# Fitting a nanobody to the strands of gamma-glutamylcyclotransferase

A surface made of β-strands poses a mixed chemical problem. Backbone groups need well-aligned hydrogen-bond partners, while small nonpolar side chains lie beside charged ones that prefer to stay wet. This site on gamma-glutamylcyclotransferase from Clostridiaceae presented such a surface to a nanobody. Every structure and binding effect here was a prediction model's estimate, and none was measured.

Target sequence: MSSARYYIAYGSNLNLEQMKMRCSTAEVVGASEFKGYRLVFKGALTNAYATIEECTDGAVPVLIWSLKPQDEKALDRYEGYPRFYFKEMHTVVVNNEPVEAMVYIMNKECKEGIPSGNYYNTIMKGYKDNGLSTEYLEQALKECVKNVNGK

Starting nanobody: EVQLVESGGGLVQAGGSLRLFCAASGFTVSDYIVSWLRQAPGKRREWVALIDTEGNPHYADSVKDRFTISRDNAKNTVSLQMNSLKPEDTAIYFCARAKKSTGRFRVLQYDYWGQGTQVTVSS

Predicted structure:
């Protein structure tokens, strides 16, 4: 009865092994690009988590997942929805088709910080395993280090 | 009273350009995702481009870097600039309005369509 819906991952849920553990029935639909946003790290000074924020002409490499209702319910717990992250519905193109997909975006009051090495490496493995350009992730780290330390 | 009317189609030589227009009435174009789709003889209708409510354009791989979708809010129109046209771009081009998202659909669904405008690219 419940239909699957698409989910846009830009952080640790790019990591296929981690997603298999978190959401055993989720399936990869394909890679895409989330336009009009940039990747940033927020939520804690030294253990920040990935989020995205609006950025004219920006883009974020993403993986599109097909989630069954139980998968989304499990993700809601991991993401601290609705308090830590909230949901939006957006259009993305995957496999040459425009689709509607859900994305988690961190509470806008959270401040920029630096991710832990373990968390960052989890995301980096997700990038490499899915053939995503790592320069987006490297640039996001560089910017958060600059902003946190340069103040 | 929602209507979409396409114009700007015609015959053009390979390598040429055309600009298609979609005039909307009965709704504000910036409130909806508006797509261009096309159907070549003997083929299924395929998605070409869209502009979302935030103004971000999206393109099918076959037209990326050759086509540009834009929106003119003052004229309530969406247009498709088609450059470097190829014979395989020959099709009827349709303008369509996507239903507002409810989070229940994976693929965009369209509730209103124009009647289409013919584009023919000669070799």
């Amino acid at each position: 009865m419940s239909s699957a819906r698409y989910y846009i991952a830009y952080g640790s849920n790019l990591n296929l092994e981690q997603m298999k553990m978190r959401c055993s029935t989720a399936e990869v639909v394909g890679a895409s690009e989330f336009k009009g946003y940039r990747l940033v790290f927020k939520g804690a000074l030294t253990n920040a988590y990935a989020t995205i924020e609006e950025c004219t002409d920006g883009a974020v490499p993403v993986l599109i997942w097909s989630l069954k209702p139980q998968d989304e319910k499990a993700l809601d717990r991991y993401e601290g929805y609705p308090r830590f992250y909230f949901k939006e519905m957006h259009t993305v193109v995957v496999n040459n088709e425009p689709v509607e997909a859900m994305v988690y975006i961190m509470n806008k009051e959270c401040k920029e910080g630096i991710p832990s090495g373990n968390y960052y490496n989890t995301i980096m493995k997700g990038y490499k395993d899915n053939g995503l350009s790592t320069e987006y992730l490297e640039q996001a780290l560089k910017e958060c280090v600059k902003n946190v330390n340069g103040k | 009273e929602v209507q979409l009317v396409e114009s700007g189609g015609g015959l053009v030589q390979a390598g040429g350009s055309l600009r298609l227009f979609c005039a909307a009435s009965g709704f504000t174009v910036s409130d909806y995702i508006v797509s261009w789709l096309r159907q070549a003889p003997g083929k299924r209708r395929e998605w070409v481009a869209l502009i979302d409510t935030e103004g971000n354009p999206h393109y099918a791989d076959s037209v990326k870097d050759r086509f540009t979708i834009s929106r003119d809010n003052a004229k309530n129109t969406v247009s498709l600039q088609m450059n470097s046209l190829k014979p395989e771009d020959t099709a009827i081009y349709f303008c369509a309005r996507a239903k507002k998202s409810t989070g229940r659909f994976r693929v965009l669904q369209y509730d209103y369509w124009g009647q289409g405008t013919q584009v023919t690219v000669s070799s």

Numbering runs sequentially along each chain, without an antibody scheme. At the start, the binder's framework W47 and its L50 and H58, in the CDR2 loop, covered the target's T91, V93, N96 and P98. Framework D61 made a backbone hydrogen bond to target N96, and the CDR3 loop engaged the region around target E100. Each step tested one replacement against the baseline, the best design so far.

## Step 1: F105G

F105, in the binder's CDR3, only grazed the target's E100. With glycine in its place, predicted affinity worsened sharply.

The variant could not be placed reliably on the target. Losing so faint a contact did not explain the drop, though added flexibility may have unsettled the loop in this particular sequence.

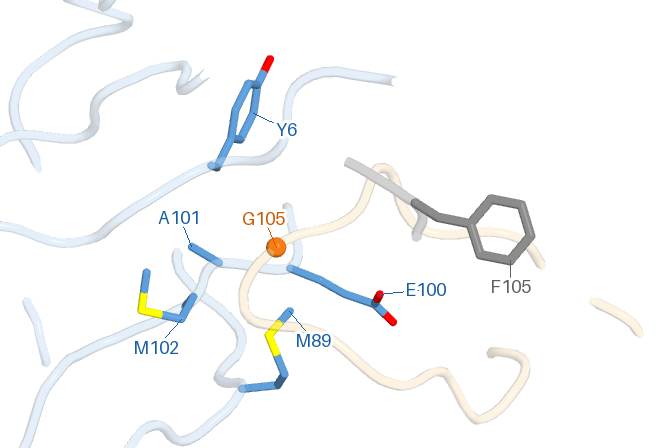
F105G laid onto the earlier pose, with the old side chain gray, the new residue orange and target Y6, M89, E100, A101 and M102 blue. The close-ups each come from a single predicted structure, whose polar contacts are dashed; the text goes by what most predictions agree on, which may be fewer bonds.

## Step 2: V107I

V107 in CDR3 brushed the target's P98 and V99. Under V107I, predicted binding was preserved, and the baseline stayed.

Isoleucine made the same light contacts, so its extra carbon apparently found nothing more to cover.

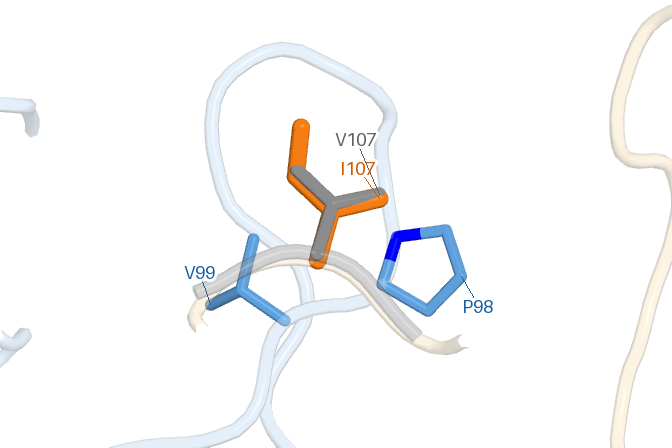
V107I beside target P98 and V99.

## Step 3: L108Q

L108 in CDR3 rested against the target's P98 and E100. Swapping in polar glutamine left an about equally good binder in the prediction, and leucine was retained.

Q108 had no consistent contact, and the pose shifted. Binder H58 gained packing against target T91, while binder G103 and R104 formed hydrogen bonds with target E100 and Y6, respectively. Binder W47 lost its packing with target N96, as did R106 with target A4 and Y6. These gains and losses may have cancelled.

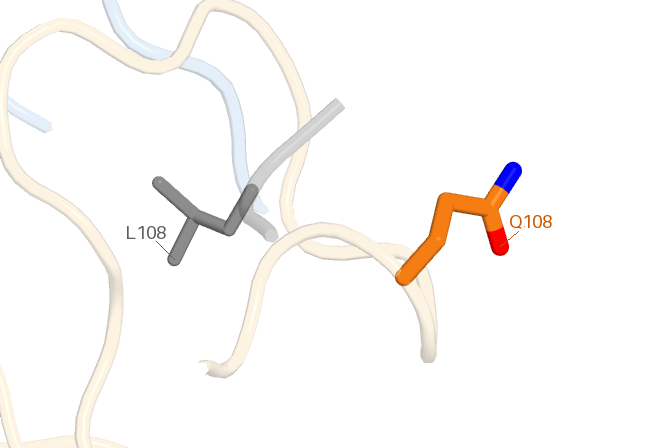
L108Q with the old binder laid onto the new pose and no target residue near enough to draw.

## Step 4: R106W

R106 in CDR3 lay against the target's A4, R5 and Y6, and its backbone hydrogen-bonded to that of target E100. The R106W form was predicted to grip about as tightly and was not adopted.

The pose was different, however: W106 leaned on target V93 and paired with its backbone. The tie therefore said little about how tryptophan would suit the original arrangement.

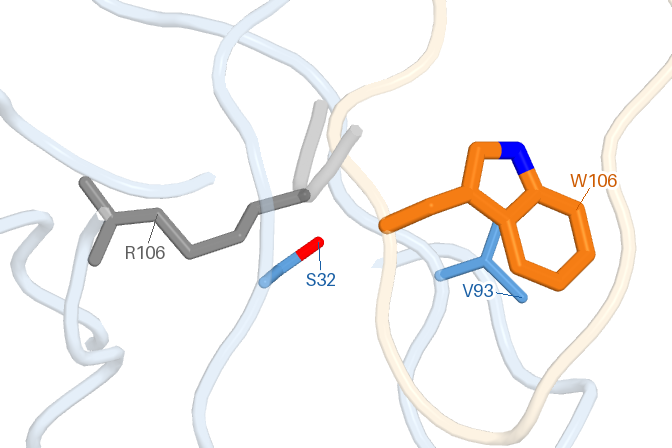
R106W near target S32 and V93, with the old binder laid onto the new pose.

## Step 5: G103W

G103 in CDR3 made glancing contact with the target's R5 and M89. The G103W variant was expected to bind far more weakly than the baseline.

No dependable pose emerged. The large indole may have lacked room, or the loop may have needed a backbone shape that glycine adopts most easily.

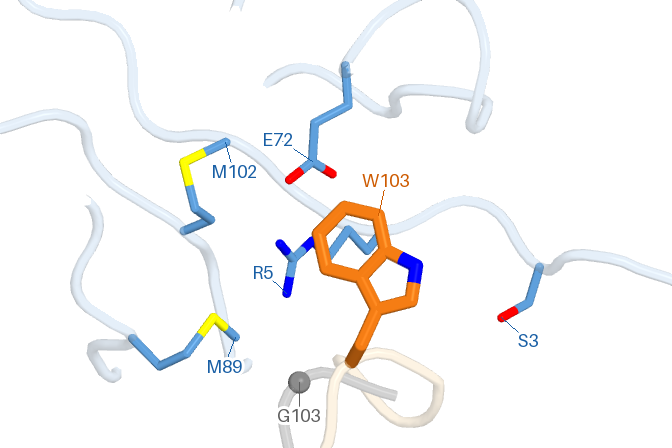
G103W laid onto the earlier pose, among target S3, R5, E72, M89 and M102.

## Step 6: E54V

E54 in CDR2 just reached the target's H90. After replacement with valine, computed binding was essentially unchanged, and the baseline stood.

V54 held no lasting contact, although binder S101 gained packing against target E100. The negative charge at position 54 seemed to contribute little.

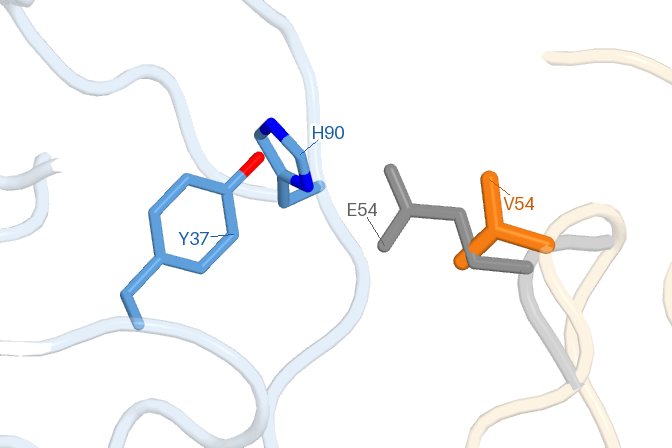
E54V beside target Y37 and H90.

## Step 7: G103M

Methionine replaced the CDR3 glycine that skimmed the target's R5 and M89. Predicted affinity worsened.

M103 did settle against target R5, but that contact presumably failed to repay the cost of fitting a side chain into this part of the loop.

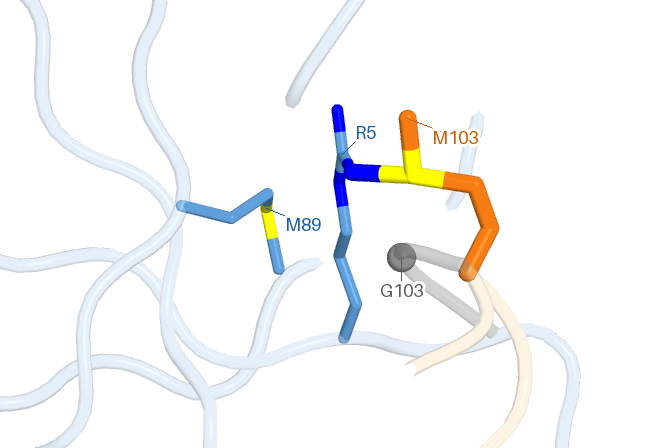
G103M beside target R5 and M89.

## Step 8: G103N

The same binder glycine, lightly touching target R5 and M89, became asparagine. Modelled binding under G103N was impaired.

The variant's placement was uncertain. Asparagine is small and polar, which suggested that the trouble at this position went beyond large or greasy side chains.

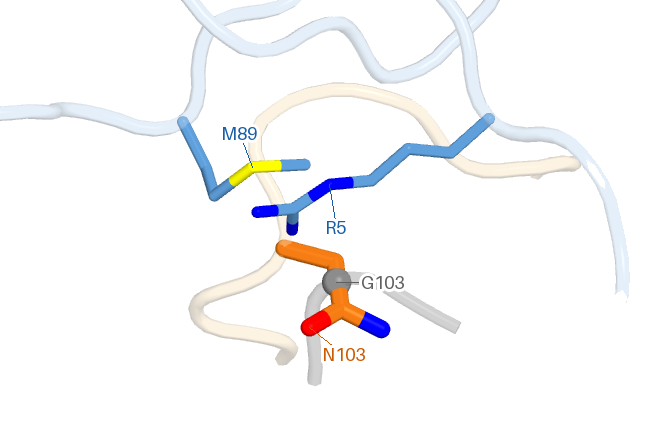
G103N laid onto the earlier pose, near target R5 and M89.

## Step 9: E54Y

Tyrosine replaced the CDR2 glutamate at the fringe of target H90. The swap made the nanobody a stronger predicted binder, and E54Y entered the baseline.

Y54 packed against H90. A broad aromatic ring can lie against a histidine, and that reach and shape probably supplied what the shorter valine had not.

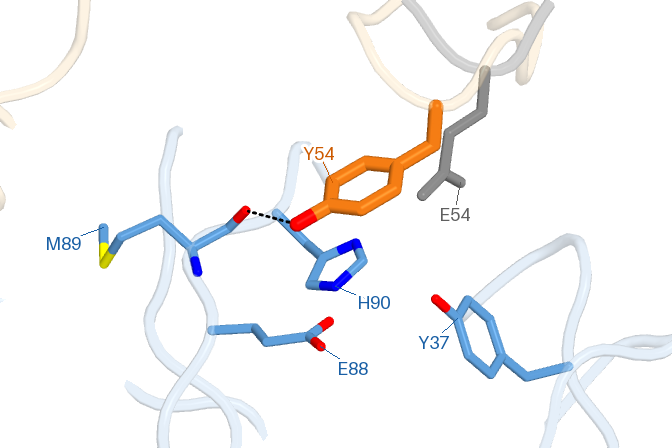
E54Y with target Y37, E88, M89 and H90.

## Step 10: F105K

F105 in CDR3, still in faint contact with target E100, became lysine. This form was modelled as gripping about as tightly as the baseline and was set aside.

K105 also only grazed E100. Opposite charges were close, yet no salt bridge appeared, perhaps because water already satisfied both.

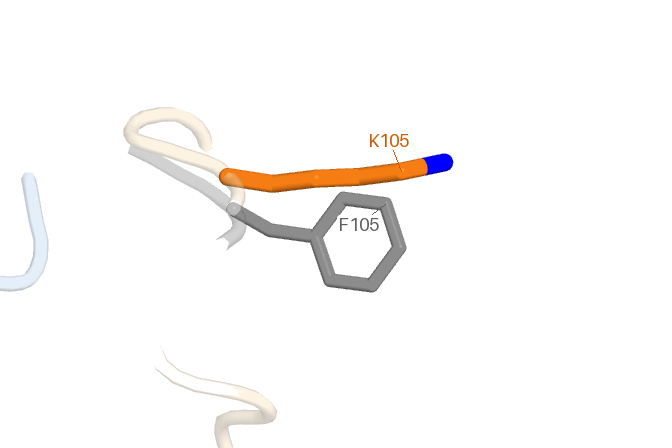
F105K, with no target residue close enough to be shown.

## Step 11: G103T

Threonine replaced G103, the CDR3 residue brushing target R5 and M89. The variant was expected to bind more weakly than the baseline.

T103 found no stable partner. Its branched side chain restricts the backbone, consistent with the idea that this position relied on glycine's small size or freedom to bend.

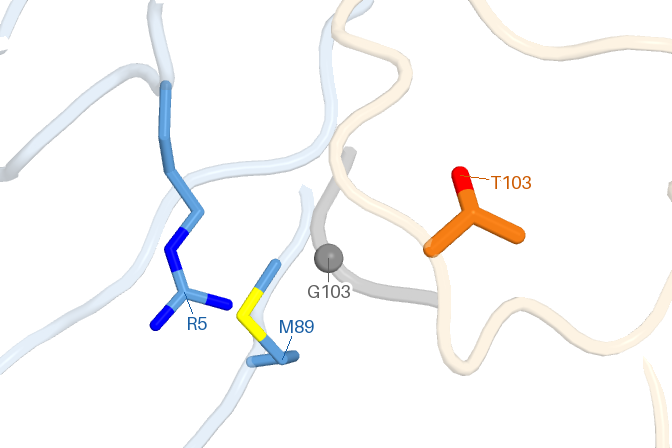
G103T beside target R5 and M89.

## Step 12: R106G

In this baseline, CDR3's R106 leaned on target Y6 and paired with the backbone of target E100. After R106G, predicted binding was about the same, so arginine stayed.

G106 lost the packing but kept the hydrogen bond, which needs no side chain. The arginine side chain thus appeared dispensable.

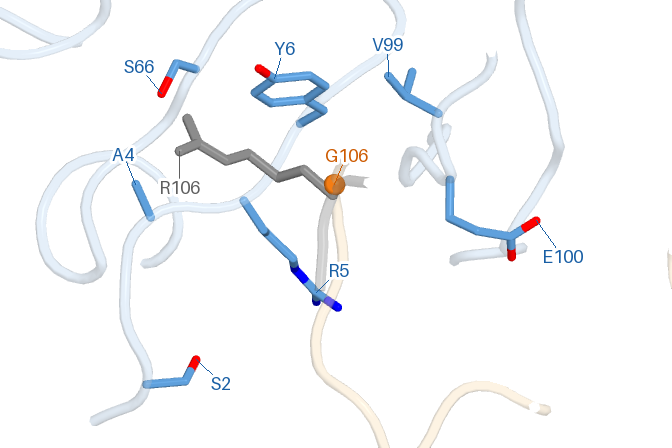
R106G with nearby target residues, including A4, R5, Y6 and E100.

## Step 13: F105G

Glycine again replaced the CDR3 phenylalanine that grazed target E100, now in a binder carrying Y54. Predicted affinity improved, and F105G joined the baseline.

G105 touched E100 just as faintly, so its contacts did not explain the gain. The replacement had been very damaging in step 1, and only E54Y distinguished the two backgrounds. Possibly a better-anchored CDR2 let a more flexible CDR3 settle favorably.

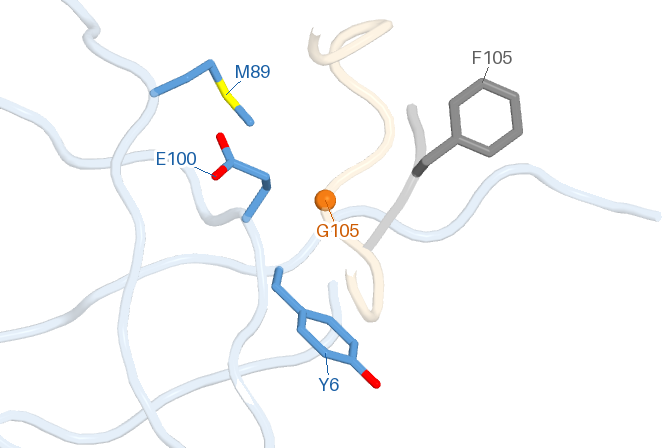
F105G near target Y6, M89 and E100, with the old binder laid onto the new pose.

## Step 14: N56D

N56 in CDR2 lightly touched the target's K35 and G36. After replacement with aspartate, computed binding was greatly reduced.

D56 made no persistent contact, despite the nearby lysine. Aspartate has nearly the shape of asparagine, so the likely cause was its charge, which is costly to draw out of water, or the loss of a hydrogen-bond donor.

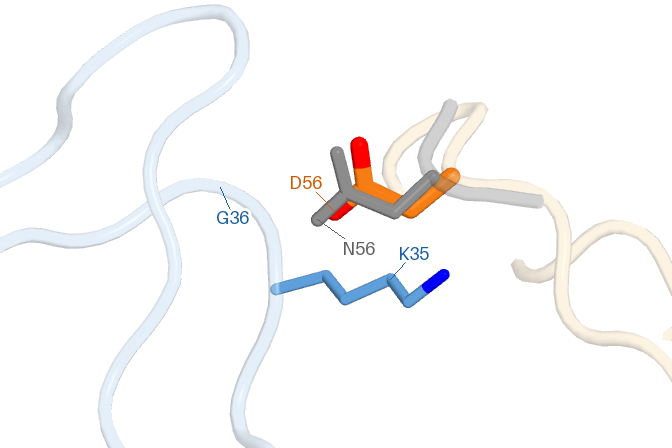
N56D beside target K35 and G36.

## Step 15: N56I

Isoleucine replaced the same CDR2 asparagine at the edge of target K35 and G36. Swapping it in gave a stronger predicted binder, and N56I was carried forward.

I56 nestled against K35. Lysine carries its charge at the end of a hydrocarbon chain, and that chain plausibly suited a nonpolar neighbor better than an amide or an acid.

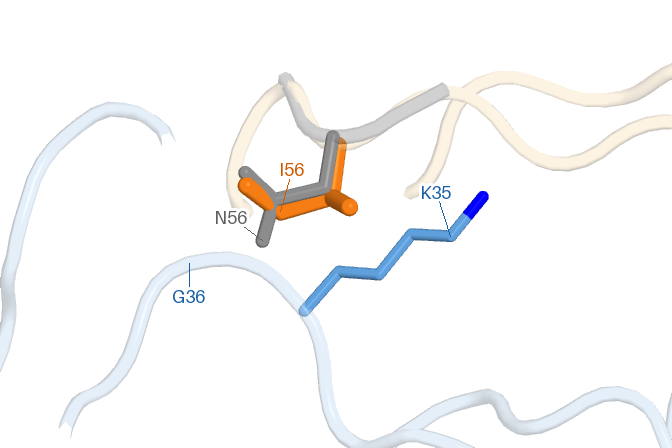
N56I beside target K35 and G36.

## Step 16: V107F

V107 in CDR3 now brushed only the target's P98. The V107F form was predicted to hold on about as tightly, and valine remained.

F107 had no consistent target contact. As with isoleucine, added bulk seemed to find no useful surface.

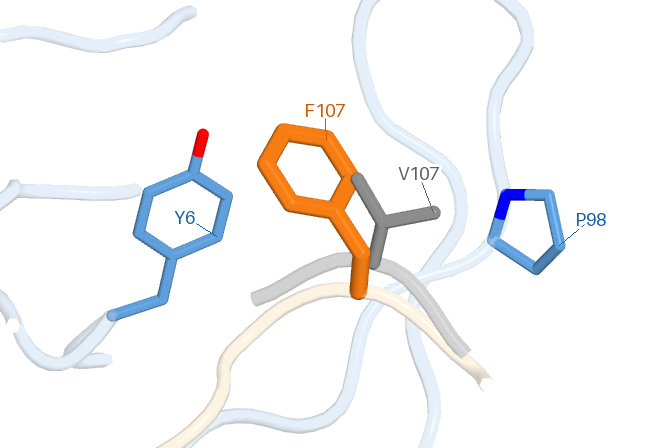
V107F near target Y6 and P98.

## The design with E54Y, N56I and F105G

The best design carried E54Y, N56I and F105G. Its predicted binding was far better than that of the start, and its interface was modelled with confidence.

Final nanobody: EVQLVESGGGLVQAGGSLRLFCAASGFTVSDYIVSWLRQAPGKRREWVALIDTYGIPHYADSVKDRFTISRDNAKNTVSLQMNSLKPEDTAIYFCARAKKSTGRGRVLQYDYWGQGTQVTVSS

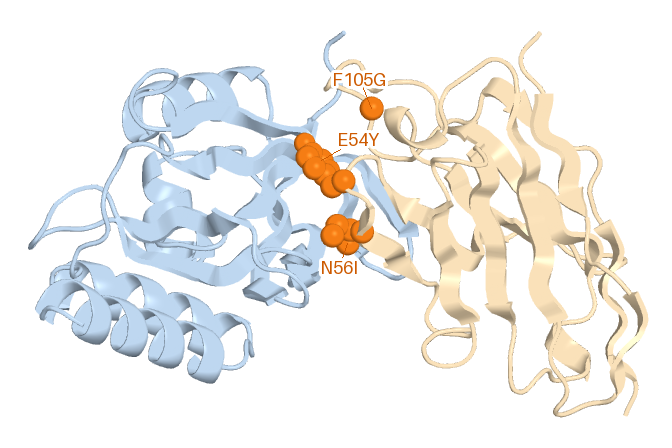
The whole final complex, with the target pale blue, the binder pale orange and the replacements E54Y, N56I and F105G as orange spheres.

## What this target wanted from a binder

The predictions favored a binder that covered the target's T91, V93 and P98 with aromatic and nonpolar side chains, here W47, L50 and H58, with binder D61 hydrogen-bonded to target N96. Those positions were never varied, so their importance was inferred from contacts alone. In CDR2, the favored choices were an aromatic ring at 54 against target H90 and a nonpolar side chain at 56 against target K35.

In CDR3, the backbone seemed to matter more. The final G103 made a backbone hydrogen bond to target R5, and R106 paired with the backbone of target E100. L108 covered target P98 and E100, although positions 106 to 108 tolerated each replacement tried. Glycine was favored at 103, and at 105 only once Y54 was present.

The predictions argued against adding a side chain at binder position 103, placing aspartate at 56, or introducing glycine at 105 on its own.